# Reshaping a minibinder against a helix-turn-helix protein

The starting design is a 68-residue, three-helix minibinder modelled against a helix-turn-helix domain-containing protein from Faecalibacillus intestinalis. All structures and binding outcomes here are computed, with no experiments behind them.

Target: MSDDVRNIFQNNLLKYLKINGKTQTDISRDLNISLTTVSGWYHGINFPRPDKMQLLADYFHVNVEDLIREKNDSSIIESKKEKTIRAIRRASDNMTDEDLDKMIDLLSIAFKEAFNENEK

Starting binder: SSAAARARAAALGFIELLIIVREALPDVFERNPRLRRRFRRIARQALEFFERRGLIDYDRYEEQVLGQ

Computed backbone of the complex, before any changes:
Amino acid sequence: MSDDVRNIFQNNLLKYLKINGKTQTDISRDLNISLTTVSGWYHGINFPRPDKMQLLADYFHVNVEDLIREKNDSSIIESKKEKTIRAIRRASDNMTDEDLDKMIDLLSIAFKEAFNENEK
Amino acid sequence: SSAAARARAAALGFIELLIIVREALPDVFERNPRLRRRFRRIARQALEFFERRGLIDYDRYEEQVLGQ
């Protein structure tokens, strides 16, 4: 394993944690990975095995290659989450307050249907 | 159990949706405090519901979902 790939991964991990608003503890809890293991990745001490790499890619909504590929100013790879955020922001520019109220109502409905139906 | 694992995955998915909405609409919420309060109420209800069922730690997600 070259030091360049480990450093590239470390930098991407820090970036995607920030973009997604997650901490090392969040990864540990959400993916059921020891905090010691996550900390080792965060500080550039260790490199994840392929199965953990795929879990991280799925967690951040990117491809494995996006975690190990060097970023530059003209080629920032957006996660699916980032694309969704930007799309909603653009759509909201053309929405009335009534439209936005309906969107908030839809969140409440989605919650009730997803978790009332799943409680059986 | 697999039912518990599915319930936790669904809870985390909904939390991620709430975070996406909050991050997409900061200008909307800034200019319309009523909409911000409505969103925060729904989000708080969801986090409390998930915590009561042992699916998440409310304090872990509070800042990401509700903001400062």

The binder's first two helices cover a hydrophobic stretch of the target, from Ile85 through Ile104 and Leu107 to Phe111 and Phe115. Alongside it, binder arginines pair with the target's Asp101 and Asp105. Each trial alters the current lead, the best binder so far.

## Trial 1: Arg8→Pro, Arg38→Met

Per the model, this pair probably impairs recognition severely, leaving no reliable pose. Methionine cannot replace Arg38's salt bridges to target Asp101 and Asp105, while proline may distort helix 1.

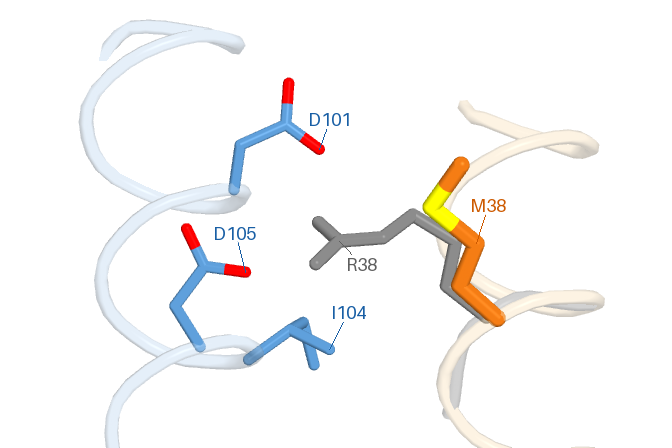
Arg38→Met overlaid on the earlier pose, with the old side chain gray, the new orange, and target Asp101, Ile104 and Asp105 blue. In every panel, a dashed line is a polar contact in that particular model; only those that persist from model to model count as bonds in the text.

## Trial 2: Ile20→Val, Ala24→Lys, Asn32→Lys, Arg38→Trp

The binder is now predicted to bind far less readily, and its placement is uncertain. Tryptophan removes Arg38's charge, and lysine may crowd the spot where Ala24 meets target Ile85 and Ile88.

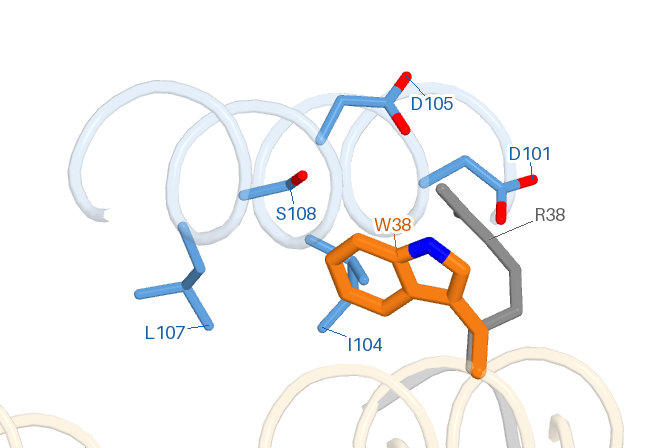
Arg38→Trp overlaid near target Asp101, Ile104 and Asp105.

## Trial 3: Leu12→Ile, Leu25→Phe

In this variant, the modelled interaction is greatly weakened, with no convincing pose. Leu25 originally rests against target Ile88 and Met103, where a rigid ring may fit poorly. The change at Leu12, beside target Asp30, could also contribute.

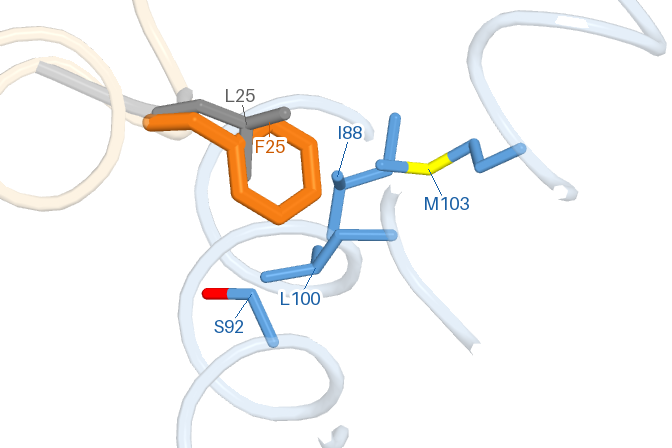
Leu25→Phe overlaid near target Ile88, Leu100 and Met103.

## Trial 4: Ile19→Glu, Asn32→Arg

After these substitutions, the binder is predicted to bind tighter. Ile19 only grazes target Lys81, whereas Glu19 forms a salt bridge with it. Arg32 replaces a hydrogen bond to target Asp97 with salt bridges to Asp97 and Asp101. Nearby, binder Arg31 gains a bridge to Asp97 as binder Arg34 loses its own to Asp101.

Both substitutions complement target charges, so either could explain the gain. This variant becomes the current lead.

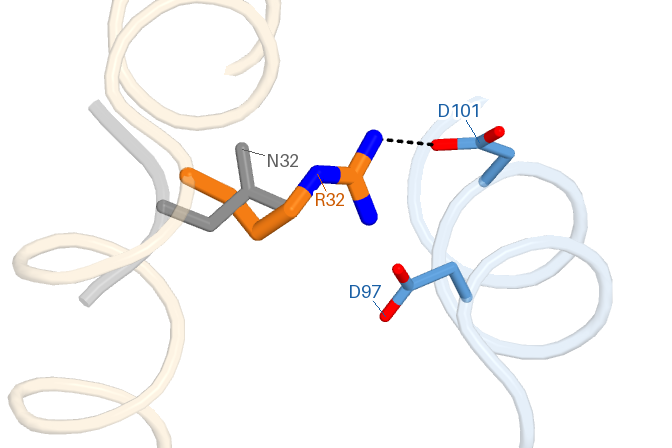
Asn32→Arg beside target Asp97 and Asp101.

## Trial 5: Ala11→Ser, Phe14→Leu, Ala24→Val, Arg32→Lys

What this set does is sharply reduce predicted binding. No dependable pose emerges, but leucine may cover target Phe111 and Phe115 less well than Phe14's ring, and valine may be too bulky at position 24.

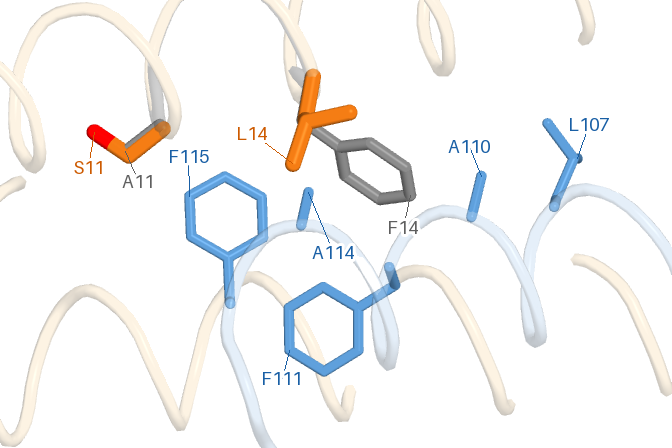
Phe14→Leu and Ala11→Ser overlaid near target Phe111 and Phe115.

## Trial 6: Val28→Ile, Arg32→His

For predicted binding, this pair is detrimental. Ile28 keeps valine's contact with target Leu100, but the shorter, mostly neutral His32 loses the bridges to target Asp97 and Asp101. Binder Arg31 loses its bridge too, so weaker charge pairing is the likely cause.

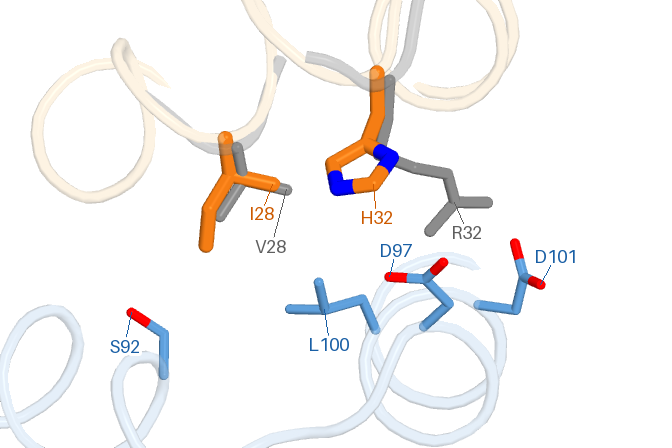
Arg32→His and Val28→Ile beside target Asp97, Leu100 and Asp101.

## Trial 7: Leu17→Tyr, Ala24→Ile

Per the model, these substitutions probably impair recognition badly, and the pose becomes unreliable. In the current lead, Leu17 touches target Leu107 and Ala24 sits against target Ile85 and Ile88. Larger side chains may push the helices apart.

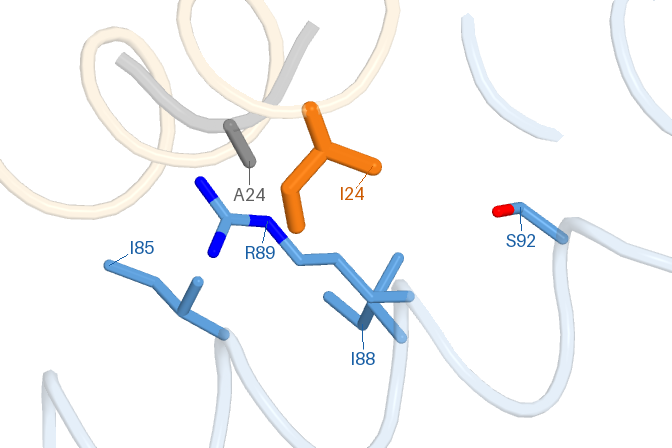
Ala24→Ile with target Ile85, Ile88 and Arg89.

## Trial 8: Glu23→Gln, Phe39→Tyr

The binder is expected to bind about as before. Gln23 retains the contact with target Ile85 and the hydrogen bond to target Arg89, which uses the binder's backbone and so needs no particular side chain. Tyr39, like phenylalanine, lies against target Ile104 and Leu107. Neither substitution is carried forward here.

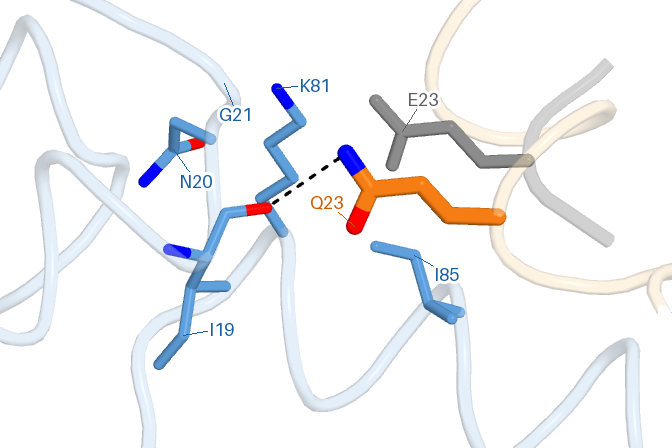
Glu23→Gln near target Lys81 and Ile85.

## Trial 9: Ala10→Leu, Leu25→Lys, Arg32→Leu, Phe39→Tyr

In this variant, the computed interaction is much weaker, without a trustworthy pose. Leu32 cannot form arginine's salt bridges, and Lys25 puts charge where leucine meets target Met103. Tyr39, tolerated earlier, is a less likely culprit.

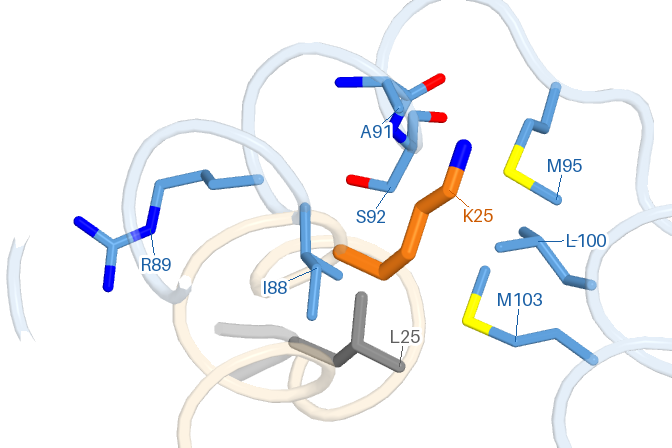
Leu25→Lys overlaid near target Ile88, Leu100 and Met103.

## Trial 10: Ala10→Glu, Glu19→Met, Ala24→Gln, Arg38→Lys

After these changes, the binder is predicted to bind far more loosely, its position unresolved. Met19 gives up the charge that pairs with target Lys81. Larger polar residues at positions 10 and 24 probably suit target Phe115, Ile85 and Ile88 poorly.

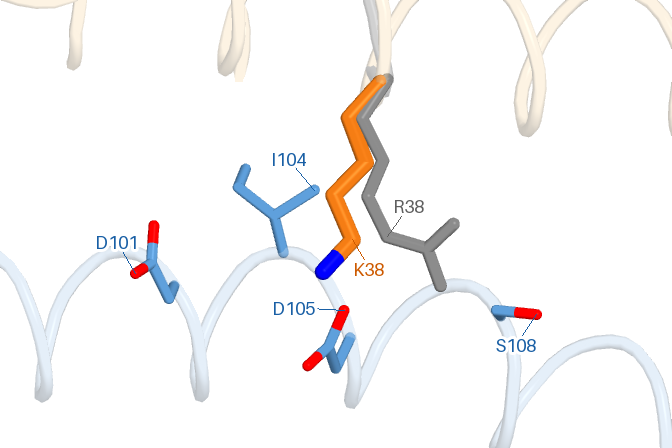
Arg38→Lys overlaid near target Asp101 and Asp105.

## Trial 11: Phe14→Leu, Glu16→Tyr, Leu25→Phe, Phe39→Tyr

The effect of this set is a steep drop in predicted binding. With no credible pose, the cause is unclear, though Leu14 and Phe25 each appear in earlier setbacks and both alter hydrophobic contacts.

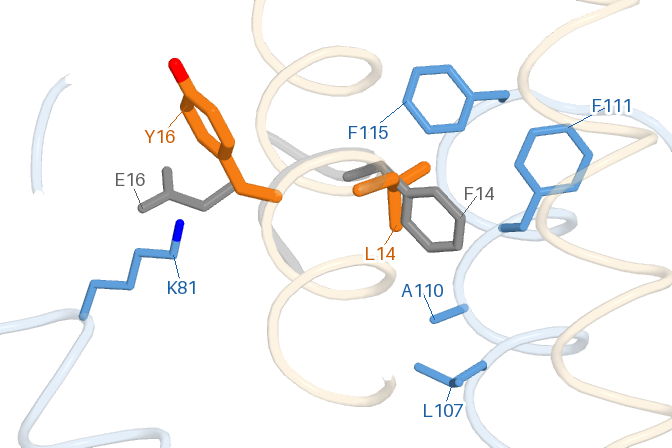
Phe14→Leu and Glu16→Tyr overlaid near target Lys81, Phe111 and Phe115.

## Trial 12: Phe14→His, Arg31→Pro, Arg32→Leu, Arg38→Lys

For modelled binding, this combination is highly detrimental, and no firm placement results. It removes both arginines that pair with target Asp97 and offers polar histidine to target Phe111 and Phe115, plausibly harming two regions at once.

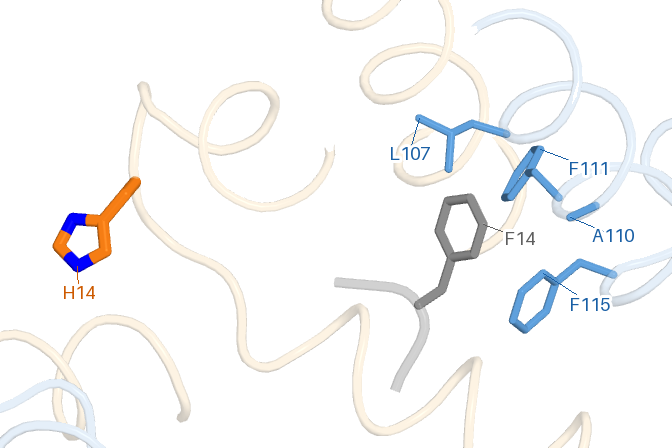
Phe14→His overlaid near target Phe111 and Phe115.

## Trial 13: Gly13→Arg, Pro26→Arg

Per the model, this pair probably enhances recognition. The contacts do not explain why: neither original residue steadily touches the target, nor does Arg13, and Arg26 lies near the like-charged target Arg89. Replacing glycine and proline may instead stabilize helix 1. Both substitutions enter the current lead.

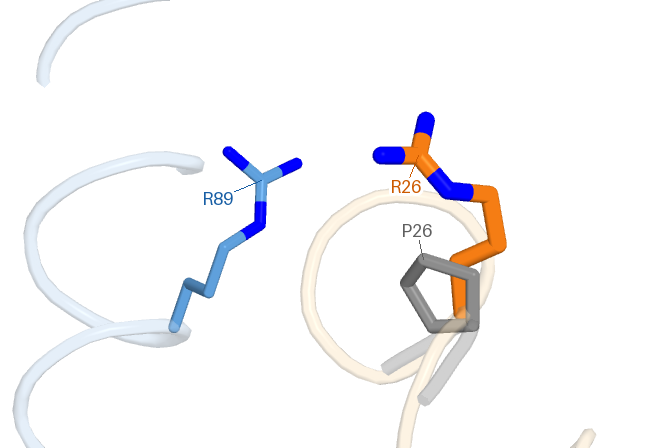
Pro26→Arg near target Arg89.

## Trial 14: Val21→Ile, Glu23→Gln, Asp27→Pro, Arg60→Glu

The binder is now predicted to bind more readily. Pro27 rests against target Arg89, where aspartate makes no steady contact. Position 21 loses its contact with target Leu107, but binder Phe14 and Leu18 now reach that residue, and binder Ala24 regains a backbone hydrogen bond to Arg89. Gln23 keeps glutamate's contacts, and position 60 has no steady contact before or after.

Subtle repacking of helix 1 may be responsible, though no single substitution can take credit. All four are carried forward.

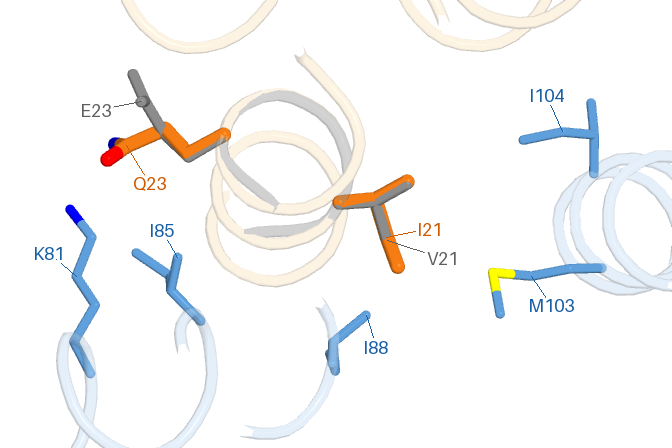
Glu23→Gln and Val21→Ile near target Ile85, Ile88 and Met103, with the old binder overlaid on the new pose.

## Trial 15: Ala24→Val, Phe39→Val

In this variant, the predicted interaction is greatly weakened and the pose is doubtful. Branched valine may overfill Ala24's place against target Ile85 and Ile88 while underfilling Phe39's against target Ile104 and Leu107.

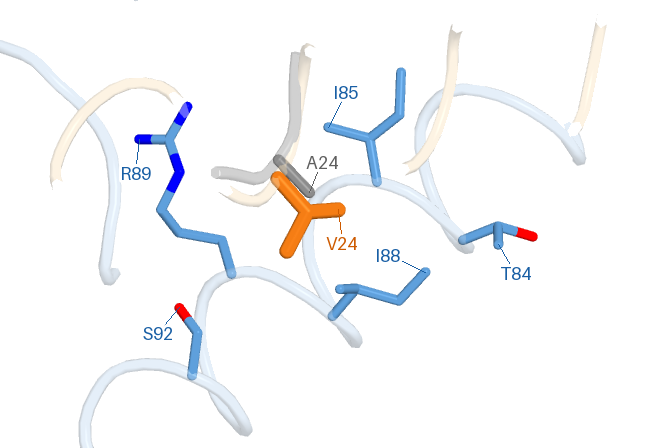
Ala24→Val overlaid near target Ile85, Ile88 and Arg89.

## Trial 16: Phe14→Gln, Phe49→Leu

After these substitutions, the binder is expected to bind much more loosely. Both original rings touch target Phe111 and Phe115; Gln14 keeps only Phe111 and Leu49 only Phe115. Binder positions 14, 17 and 18 also lose target Leu107, suggesting that the rings support the surrounding packing.

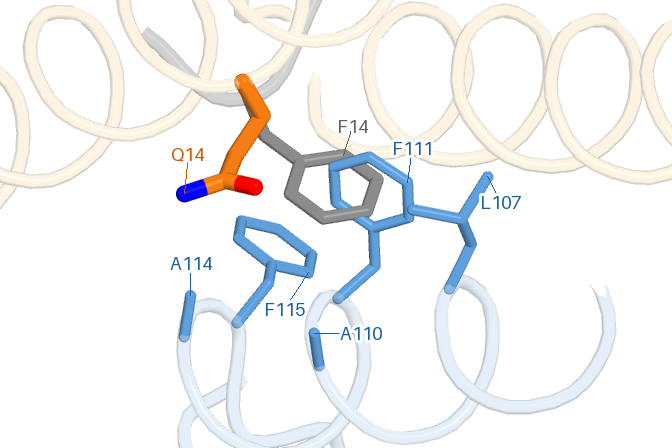
Phe14→Gln beside target Leu107, Phe111 and Phe115.

## Trial 17: Leu17→Ala, Gln23→Glu, Arg32→Asn, Phe50→Leu

What this set does is reduce computed binding. Ala17 no longer reaches target Leu107, and Asn32 offers target Asp97 a hydrogen bond in place of arginine's salt bridges. Positions 23 and 50 keep their partners, making the other two substitutions likelier causes.

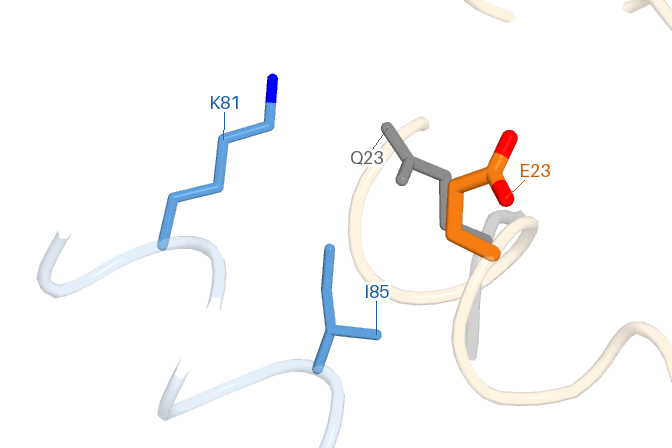
Gln23→Glu near target Lys81 and Ile85.

## The resulting design

The best design comes from trial 14 and is predicted to bind far better than the start, with a confidently modelled interface. It carries Gly13→Arg, Ile19→Glu, Val21→Ile, Glu23→Gln, Pro26→Arg, Asp27→Pro, Asn32→Arg and Arg60→Glu.

Final binder: SSAAARARAAALRFIELLEIIRQALRPVFERRPRLRRRFRRIARQALEFFERRGLIDYDEYEEQVLGQ

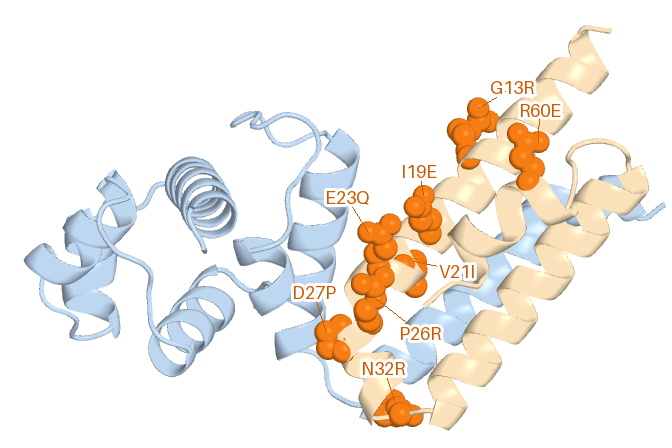
The final complex, with the target pale blue, the binder pale orange and substituted side chains as orange spheres.

## What this target wants

The predictions favor a hydrophobic face edged with complementary charges. Aromatic binder residues at 14, 49 and 50 cover target Phe111 and Phe115, while leucines at 17 and 18 and a ring at 39 meet target Leu107. At the edges, binder Glu19 pairs with target Lys81, and arginines at 32 and 38 engage target Asp97, Asp101 and Asp105. Binder position 23 accepts glutamate or glutamine.

Because substitutions come in groups, rules for single positions remain inferences. Still, the predictions favor keeping binder Ala24 small and Leu25 aliphatic, and they disfavor replacing Phe14, Arg32 or Arg38, or shrinking the side chains of the hydrophobic face.